# Tuning an antibody against a DUF7660 protein

The target is a DUF7660 family protein from Pseudomonadota, possibly one domain of a longer chain. The site covers its N-terminal tail and the helices that follow, a mix of greasy and charged side chains.

Target sequence: MNKVNFEESIKHIESRDDFVGFVRALKNDLLLDPESWENPTLEEFLEALSSWTEDMDGYYKNNNLPMPTDIPWSRFAEILLASKYYE

The binder is an antibody Fv, which starts as: VH: QVQLQHSGGGLEQPGGSLRISCAASGFTRSGSLFSWVRQAPGKGLQWVSTINVGGGSTHYADSVRGRFTVSRDTSKNMVYLQMNSLRVEDTALYYCVKHTPDGDFWGQGTLVTVSS VL: DIQMTQSPATLSVSPGETVTLSCRASQSIFLLNAWYRHKAGQAPMILVSGGSNPASGAPARFSGSGYGTEFTLTITSLQSEDFAVYYCLQYNSDPDTFGQGTKVEVK

Folding the sequences together gives this model.
Amino acid sequence: MNKVNFEESIKHIESRDDFVGFVRALKNDLLLDPESWENPTLEEFLEALSSWTEDMDGYYKNNNLPMPTDIPWSRFAEILLASKYYE
Amino acid sequence: QVQLQHSGGGLEQPGGSLRISCAASGFTRSGSLFSWVRQAPGKGLQWVSTINVGGGSTHYADSVRGRFTVSRDTSKNMVYLQMNSLRVEDTALYYCVKHTPDGDFWGQGTLVTVSS
Amino acid sequence: DIQMTQSPATLSVSPGETVTLSCRASQSIFLLNAWYRHKAGQAPMILVSGGSNPASGAPARFSGSGYGTEFTLTITSLQSEDFAVYYCLQYNSDPDTFGQGTKVEVK
Repeated sequence: MNKVNFEESIKHIESRDDFVGFVRALKNDLLLDPESWENPTLEEFLEALSSWTEDMDGYYKNNNLPMPTDIPWSRFAEILLASKYYE
Repeated sequence: QVQLQHSGGGLEQPGGSLRISCAASGFTRSGSLFSWVRQAPGKGLQWVSTINVGGGSTHYADSVRGRFTVSRDTSKNMVYLQMNSLRVEDTALYYCVKHTPDGDFWGQGTLVTVSS
Repeated sequence: DIQMTQSPATLSVSPGETVTLSCRASQSIFLLNAWYRHKAGQAPMILVSGGSNPASGAPARFSGSGYGTEFTLTITSLQSEDFAVYYCLQYNSDPDTFGQGTKVEVK
């Protein structure tokens, strides 16, 4: 039940099992460090998930990245991590 | 100052029951994860149980599932381990652990001895 | 349950040496590995979590690496307090499980 560097961990996600590990770590982070979450309730998290997914063009433009056309497990993890913070 | 104060250890017979306790104080962060970890004489560390004191979800090692119950009293910042149907192999030093973003905080442990 | 197998079981070394301890998981645990040092008469101390994240307060001489099933802890320039038992832990799958331990003892 210990701290994970989430941005680095996403680089390792290739499989469904990796994604399951990521989600477990993210849930544990909410329990370990709720004050770091902008969206700690289910309602807030789901709102952030939908809003980030709608608005994510800005992220890829600002980082000179192509707009994704698929949802690999690592992309799903990125969306979940953004939902922790996005307002 | 972060402190985890143990109480409730002791000697019990096989088949008996015992409750051990852990009082948490001095934490400035609101993280909600606690674990019980034990070490039997001459053996390594064994994870026993975890509780999310905020939501109340609980997890157990297979060797204690159905016999031990972890619980909390959030008004007193207390975590408990109720140990029923005790066996000789439950003899160990039991640690209470609070998990935080800064790392784990461990109590000093309380000894539970199960013998006839 | 995921089994964590540590090697070696015992390591005899001198102060100032650099050592590497190994831990193998019976199935992938992603990055969800931690390392602990347990000195006799004291509570265990977390050193590394998430495969390679230093725990707050852990001495800089400890570093972790690994992914999937193979994990290592490296201790550079061993100090007197480092002669202890080291445990790896997985927290990927319920129940959490420790390895059996590696004893690091003075030569």

All structures and binding outcomes here are computational estimates, and none has been measured. Numbering runs sequentially along each chain, not by an antibody scheme. Mutations are always in the binder, and residues without a heavy-chain or light-chain label are the target's. Each step is made on the running best, initially the starting design, and compared with it.

## Step 1

Is heavy-chain Ser30Val + Asn52Gln with light-chain Phe30Val + Tyr91Ser predicted to strengthen or weaken binding? Heavy-chain Ser30 hydrogen-bonds to Glu35, and heavy-chain Asn52 touches Leu31. Light-chain Phe30 (CDR-L1) covers Ser9, Ile13, Asp18, Gly21 and Phe22, while light-chain Tyr91 (CDR-L3) rests on Met1 and Asn2 and bonds to Asn2's backbone.

Prediction: Weaken it.

Light-chain Val30 reaches only Asp18, and those hydrogen bonds disappear. Shrinking two aromatic side chains probably leaves target surface uncovered.

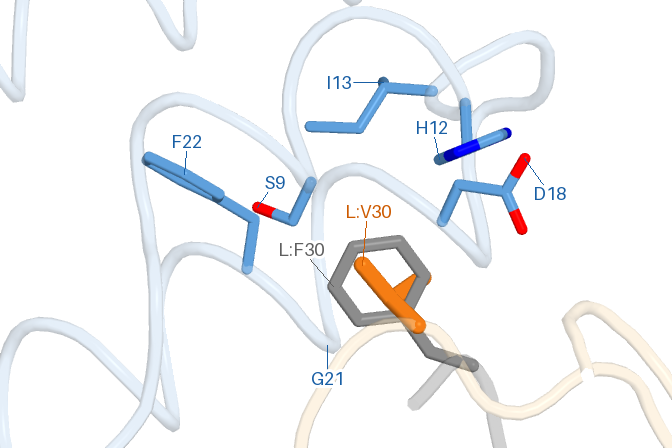
Light-chain Phe30Val near Ile13, Asp18 and Phe22, with the old side chain gray, the new one orange and target residues blue. The close-ups each come from a single predicted structure, whose polar contacts are dashed; the text goes by what most predictions agree on, which may be fewer bonds.

## Step 2

With heavy-chain Thr100Leu and light-chain Ser28Ala + Leu32Arg + Tyr91Trp, would you expect a stronger or weaker binder? Light-chain Leu32 lies against Gly21 and Ala25, and light-chain Tyr91 holds Asn2. The other two barely reach the target.

Prediction: Much weaker.

The tryptophan packs against Met1, Val4 and Ala25 but loses the Asn2 bond. The arginine puts charge on a nonpolar patch. Either could be costly.

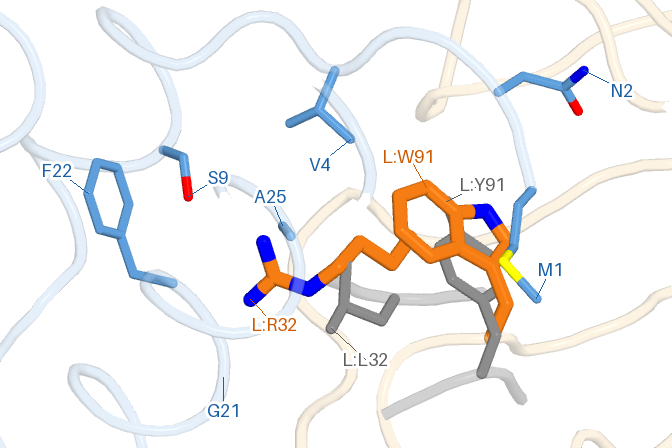
Light-chain Tyr91Trp + Leu32Arg near Met1, Asn2, Gly21 and Ala25.

## Step 3

Does light-chain Phe30Asn + Tyr91Ala weaken predicted binding? These rings cover the patch around Ile13 and the tail at Met1 and Asn2, respectively.

Prediction: Yes, greatly.

The model finds no reliable binding arrangement, so new contacts cannot be read. As in step 1, small side chains seem to be poor substitutes for this pair.

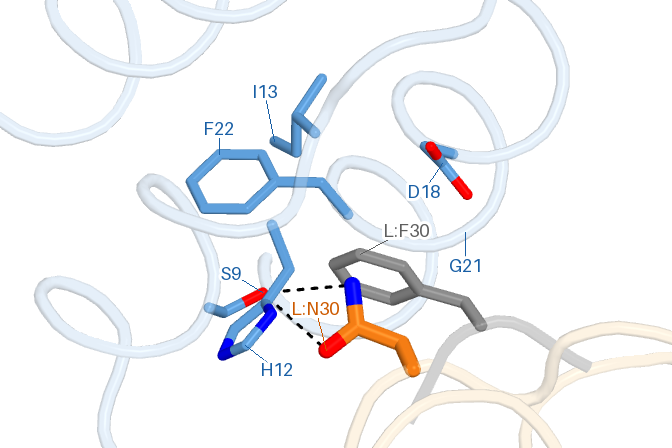
Light-chain Phe30Asn beside Ile13, Gly21 and Phe22.

## Step 4

Should heavy-chain Arg29Phe + Ser30Gly + Ser32Ala with light-chain Asn53Val strengthen or weaken predicted binding? The CDR-H1 trio makes a salt bridge to Asp33, hydrogen bonds to Glu35 and a backbone bond to Leu31. Light-chain Asn53 grazes Lys3 and Asn5.

Prediction: Neither; it stays about the same.

Those polar links vanish and the valine still only grazes the tail, suggesting that CDR-H1's bonds contribute little. The starting design remains the running best.

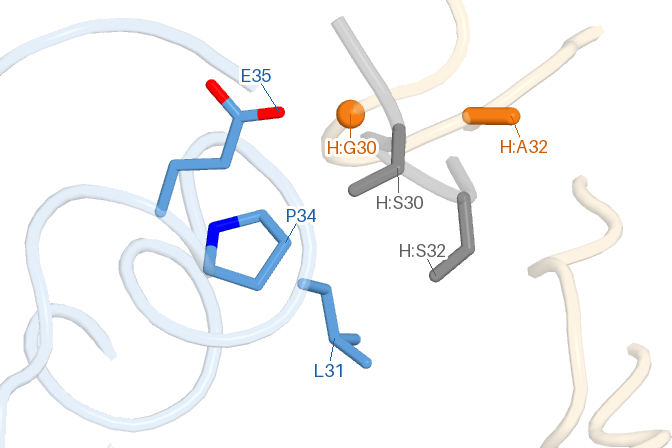
Heavy-chain Ser30Gly + Ser32Ala near Leu31, Pro34 and Glu35.

## Step 5

Would heavy-chain Arg29Phe + Asn52Ser + Gly55Ser with light-chain Leu31Val give a stronger or weaker binder? The arginine pairs with Asp33, the asparagine touches Leu31, and the glycine has no steady partner. Light-chain Leu31 contacts Ser9 and His12.

Prediction: Neither; comparable to before, so it is not kept.

The valine retains Ser9, and light-chain Ser93 gains a hydrogen bond to Arg24. Again, the Asp33 salt bridge looks dispensable.

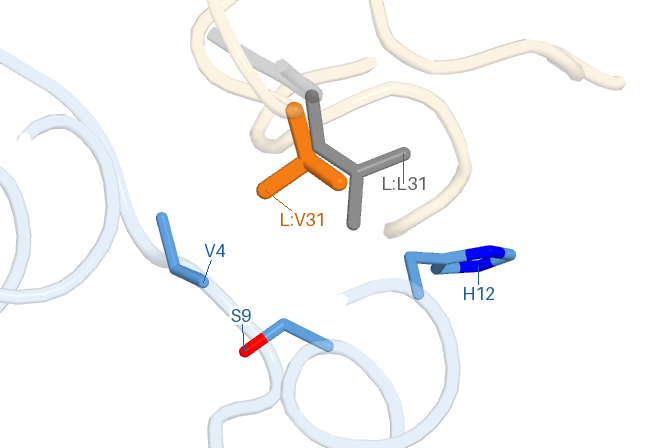
Light-chain Leu31Val near Val4, Ser9 and His12.

## Step 6

Does light-chain Asn53Val + Asn92Tyr weaken predicted binding? Light-chain Asn53 (CDR-L2) skims the tail, and light-chain Asn92 (CDR-L3) bonds to Arg24 through its own backbone.

Prediction: No, it strengthens it, and this becomes the running best.

The tyrosine keeps that bond, lies over Gly21 and hydrogen-bonds to Asp17's backbone. Glycine leaves room on a helix for a flat ring, which may explain the fit. The valine now packs against Lys3 and Val4, and light-chain Gly50 pairs backbones with Lys3, so either mutation could contribute.

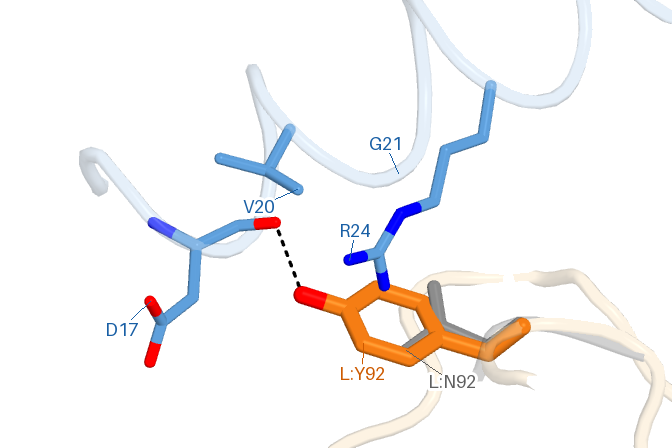
Light-chain Asn92Tyr near Asp17, Gly21 and Arg24.

## Step 7

Is heavy-chain Ser30Ile + Asp104His predicted to strengthen or weaken binding? The serine hydrogen-bonds to Glu35, and the aspartate, in CDR-H3, to Asn2.

Prediction: Weaken it sharply.

The isoleucine has no steady contact, while the histidine bonds to both Met1 and Asn2. Since the Glu35 bond looked expendable earlier, suspicion falls on losing negative charge near the target's positively charged amino terminus.

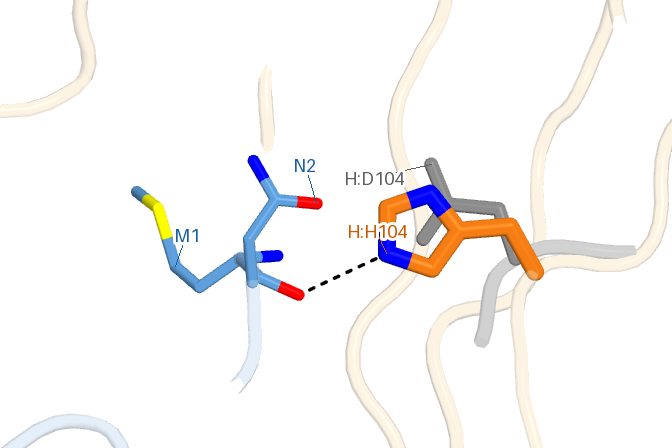
Heavy-chain Asp104His beside Met1 and Asn2.

## Step 8

Would you expect stronger or weaker binding from heavy-chain Gly31Leu + Asp104Ser with light-chain Ser49Pro + Tyr92Arg? The glycine skirts Leu31, Leu32 and Pro34, and the aspartate holds Asn2. The framework serine bonds to Lys3's backbone, and the tyrosine spans Asp17, Gly21 and Arg24.

Prediction: Far weaker.

The leucine reaches Pro34 and the arginine lies along Val20 and Gly21, but the bonds to Asn2, Lys3 and Asp17 go. Those combined losses probably outweigh the new packing.

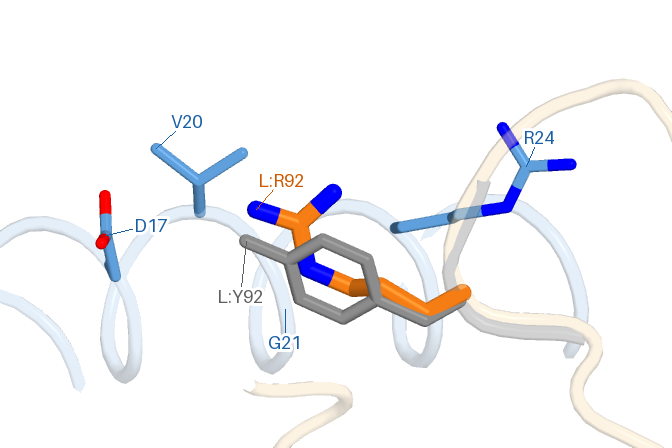
Light-chain Tyr92Arg near Asp17, Val20, Gly21 and Arg24.

## Step 9

Does light-chain Leu32Ser + Tyr92Arg weaken predicted binding? Both original side chains sit against Gly21, with the leucine also touching Ala25 and the tyrosine Asp17.

Prediction: Yes, by a wide margin.

The serine falls out of contact. The arginine forms a salt bridge with Asp17 but also approaches Arg24, so repulsion and lost nonpolar packing may overwhelm the gain.

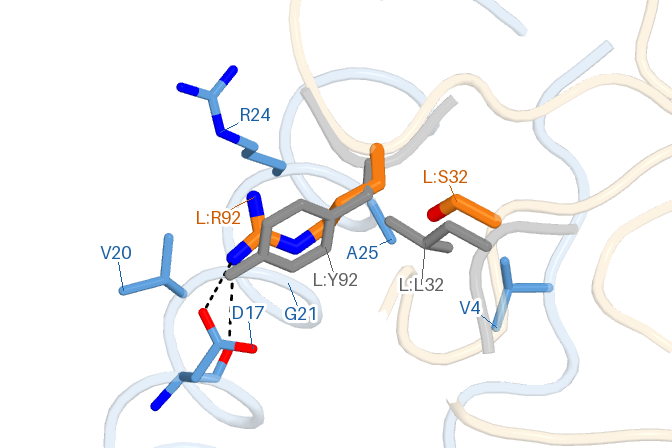
Light-chain Leu32Ser + Tyr92Arg near Asp17, Gly21, Arg24 and Ala25.

## Step 10

Should heavy-chain Gly31Leu with light-chain Phe30Ile + Tyr92Lys + Asp96Thr strengthen or weaken predicted binding? The two rings meet the helices around Gly21. The glycine and aspartate make only glancing contacts.

Prediction: Weaken it.

The isoleucine keeps much of the patch but misses Ser9 and Gly21. The lysine also leaves Gly21, pairing with Asp18 instead. A salt bridge seems a poor trade for aromatic cover.

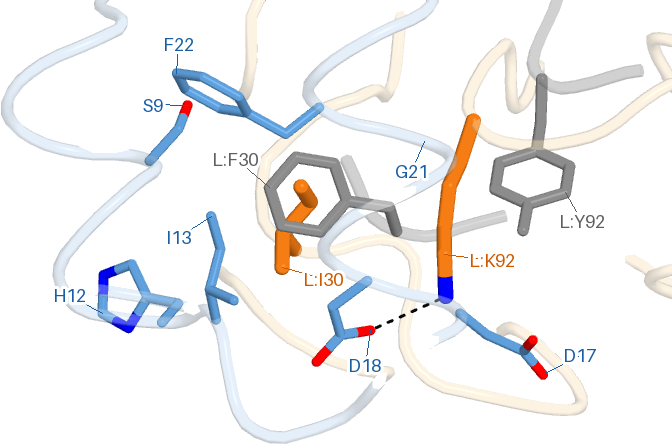
Light-chain Phe30Ile + Tyr92Lys near Ile13, Asp18, Gly21 and Phe22.

## Step 11

Would heavy-chain Pro101Val + Asp104Tyr give a stronger or weaker binder? The CDR-H3 proline rests on Leu32 and Asp33, and the aspartate bonds to Asn2.

Prediction: Much weaker.

The valine preserves the proline's contacts. The tyrosine swaps the Asn2 bond for packing on Met1, displacing other heavy-chain contacts there. Losing the aspartate is again the likelier cause.

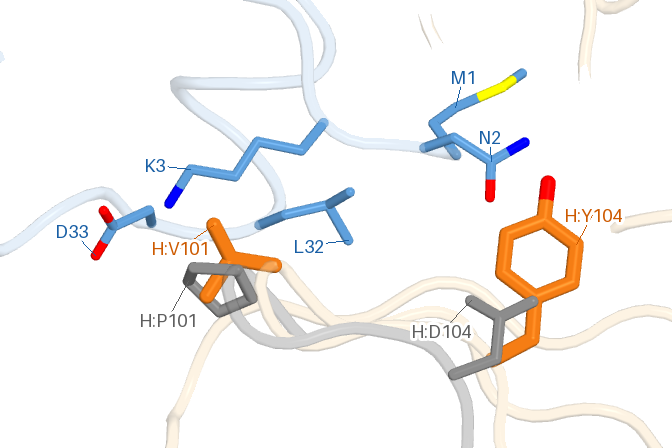
Heavy-chain Pro101Val + Asp104Tyr near Met1, Asn2, Leu32 and Asp33.

## Step 12

Does light-chain Leu31Val alone weaken predicted binding? This CDR-L1 leucine touches Ser9 and His12.

Prediction: No, it strengthens it, giving a new running best.

The valine keeps Ser9, and light-chain Val53 extends to Asn5, but light-chain Tyr67 loses its bonds to His12 and Asp18. The contacts do not readily explain the gain. The same mutation was part of the neutral step 5, so context may matter.

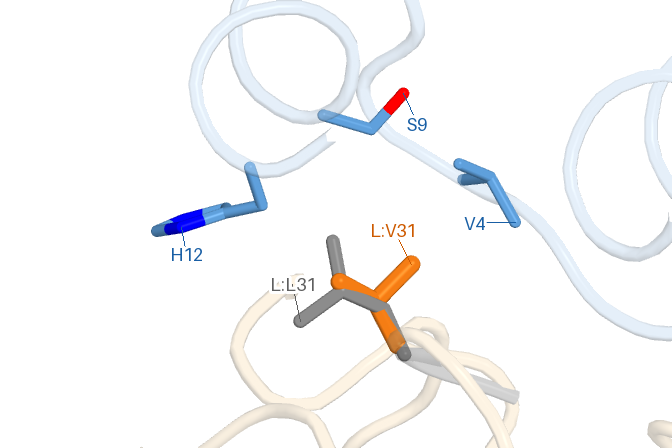
Light-chain Leu31Val beside Val4, Ser9 and His12.

## Step 13

Is heavy-chain Pro101Lys with light-chain Leu32Asn predicted to strengthen or weaken binding? The proline contacts Leu32 and Asp33, and the leucine covers Gly21 and Ala25.

Prediction: Weaken it substantially.

The lysine touches Asp33 without forming a salt bridge. The asparagine trades packing for a bond to Gly21's backbone, and light-chain Tyr91 loses its Asn2 bond. As in steps 2 and 9, a polar side chain seems ill-suited to the Gly21 patch.

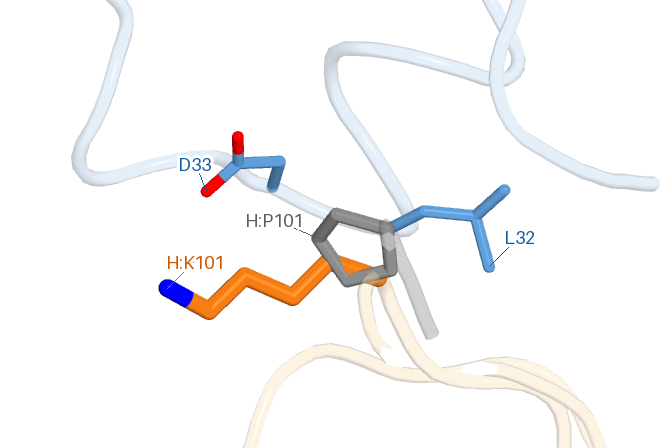
Heavy-chain Pro101Lys near Leu32 and Asp33.

## Step 14

Would you expect stronger or weaker binding from heavy-chain Thr100Ser + Pro101Ala + Gly103Ile with light-chain Pro54Leu? Only heavy-chain Pro101 makes firm contact, with Leu32 and Asp33.

Prediction: Stronger, and all four mutations join the running best.

Heavy-chain Ser100 pairs backbones with Met1, heavy-chain Asp102 forms a salt bridge with Lys3, and heavy-chain Asp104 now holds Met1. The alanine keeps Asp33, while the isoleucine and leucine merely brush Met1. The set may help by letting CDR-H3 settle around the tail, though no single mutation can be credited.

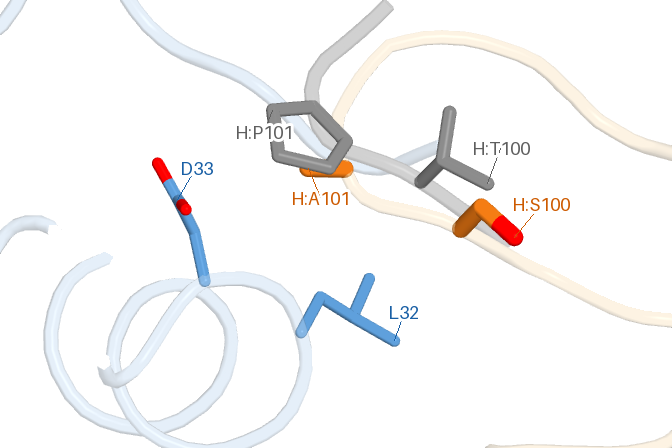
Heavy-chain Thr100Ser + Pro101Ala near Leu32 and Asp33.

## Step 15

Does heavy-chain Arg29Phe + Asp102Met with light-chain Val53Thr + Leu54Trp weaken predicted binding? The aspartate pairs with Lys3, and the valine packs along Met1, Lys3, Val4 and Asn5. The arginine and leucine hardly touch the target.

Prediction: Yes, severely.

The salt bridge disappears, the threonine retains only Lys3, and neither new ring finds a steady partner. A looser hold on the tail is the likely reason.

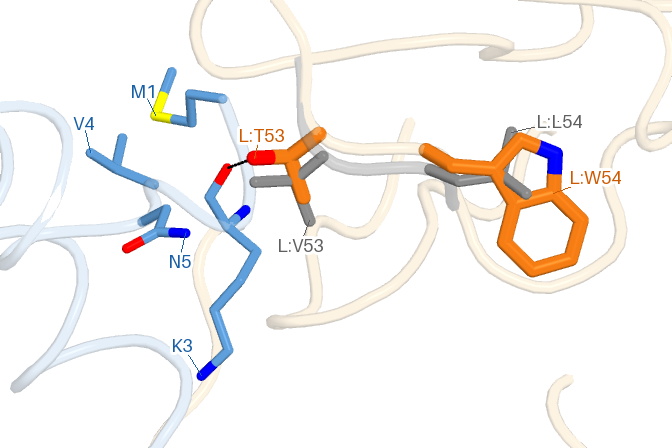
Light-chain Val53Thr + Leu54Trp near Met1, Lys3, Val4 and Asn5.

## Step 16

Should heavy-chain Arg29Met + Leu33Val + His99Tyr with light-chain Phe30Tyr strengthen or weaken predicted binding? Heavy-chain Leu33 rests on Leu31, the arginine and histidine make slight contact, and the phenylalanine covers the Ile13 patch.

Prediction: Weaken it greatly.

Light-chain Tyr30 keeps the patch and adds hydrogen bonds to Ser9. Heavy-chain Val33 and Tyr99 press on Met1, however, and heavy-chain Ser100 and Asp104 lose their bonds to it. Crowding there may be responsible.

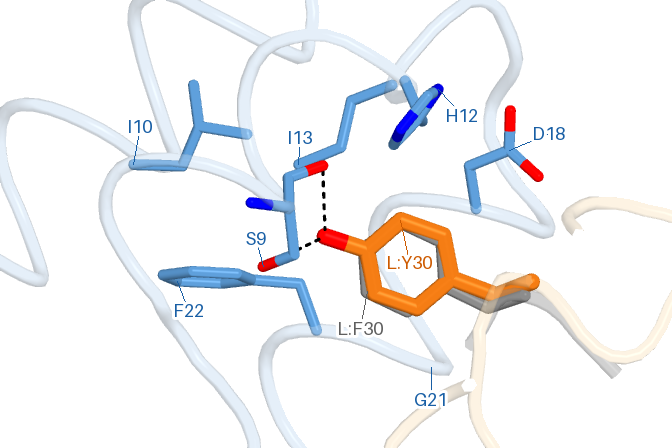
Light-chain Phe30Tyr near Ser9, Ile13 and Phe22.

## Step 17

Would heavy-chain Val53Trp with light-chain Ser49Phe + Ala55Leu + Tyr91Gln give a stronger or weaker binder? The valine touches Leu31. The light-chain trio lines the tail, with the alanine on Met1, the serine bonded to Lys3 and the tyrosine to Asn2.

Prediction: Far weaker.

The tryptophan and leucine lose contact. The phenylalanine and glutamine touch the tail without the old bonds, and CDR-H3's hydrogen bonds shift from Met1 to Asn2 and Lys3. Added bulk probably pushes the tail out of position.

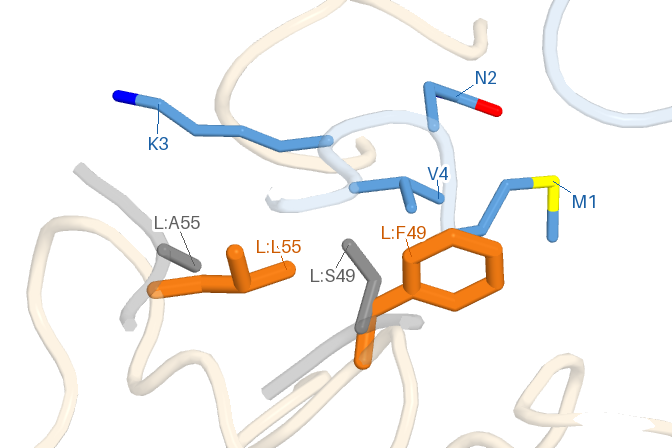
Light-chain Ser49Phe + Ala55Leu beside Met1, Asn2, Lys3 and Val4.

## Step 18

Does heavy-chain Val53Tyr + Asp104Leu with light-chain Val31Tyr + Ser93Gln weaken predicted binding? In order, the original residues touch Leu31, hold Met1, contact Val4 and graze Arg24.

Prediction: Yes, drastically.

No dependable complex emerges. Losing the aspartate and forcing rings into valine-sized spaces are both plausible causes.

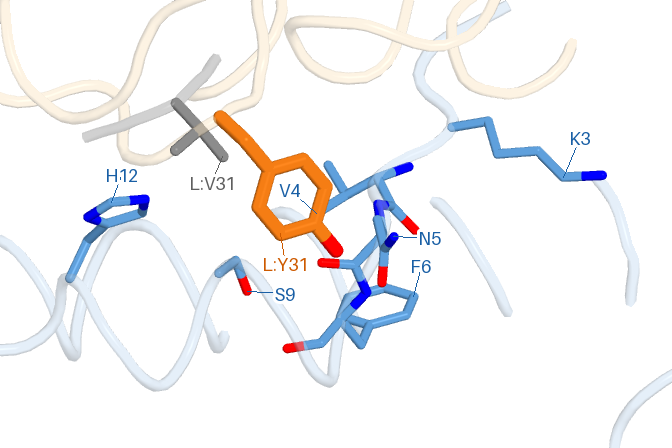
Light-chain Val31Tyr, overlaid on the running best's pose, near Val4, Phe6 and Ser9.

## The overall best

The step 14 design is the overall best, with a confidently modelled interface and far stronger predicted binding than the start. It carries heavy-chain Thr100Ser + Pro101Ala + Gly103Ile and light-chain Leu31Val + Asn53Val + Pro54Leu + Asn92Tyr.

Its sequence: VH: QVQLQHSGGGLEQPGGSLRISCAASGFTRSGSLFSWVRQAPGKGLQWVSTINVGGGSTHYADSVRGRFTVSRDTSKNMVYLQMNSLRVEDTALYYCVKHSADIDFWGQGTLVTVSS VL: DIQMTQSPATLSVSPGETVTLSCRASQSIFVLNAWYRHKAGQAPMILVSGGSVLASGAPARFSGSGYGTEFTLTITSLQSEDFAVYYCLQYYSDPDTFGQGTKVEVK

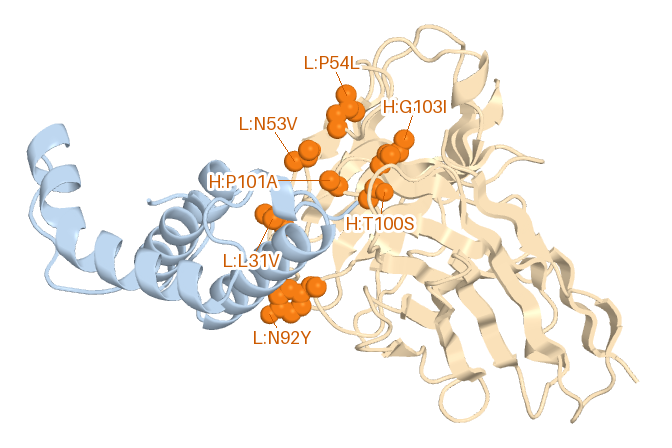
The final complex, with the target pale blue, the binder pale orange and side chains that differ from the start as orange spheres.

## What this target wants

The predictions favor a snug hold on the tail, from Met1 to Asn5. That means acidic side chains at heavy-chain 102 and 104, a small hydrogen-bonding serine at light-chain 49, a tyrosine at light-chain 91 and a compact nonpolar valine at light-chain 53. Valine also beats leucine at light-chain 31, the only mutation tested alone.

On the helices, the predictions favor aromatic and nonpolar cover: light-chain Phe30 over Ile13 and Phe22, with light-chain Leu32 and Tyr92 over Gly21. CDR-H1's polar contacts with Asp33 and Glu35 appear optional.

They disfavor shrinking the interface rings, polar replacements at light-chain 32, positive charge at light-chain 92, removing the CDR-H3 aspartates and crowding the tail. Since these mutations came in groups, each warning is an inference from the patterns across steps.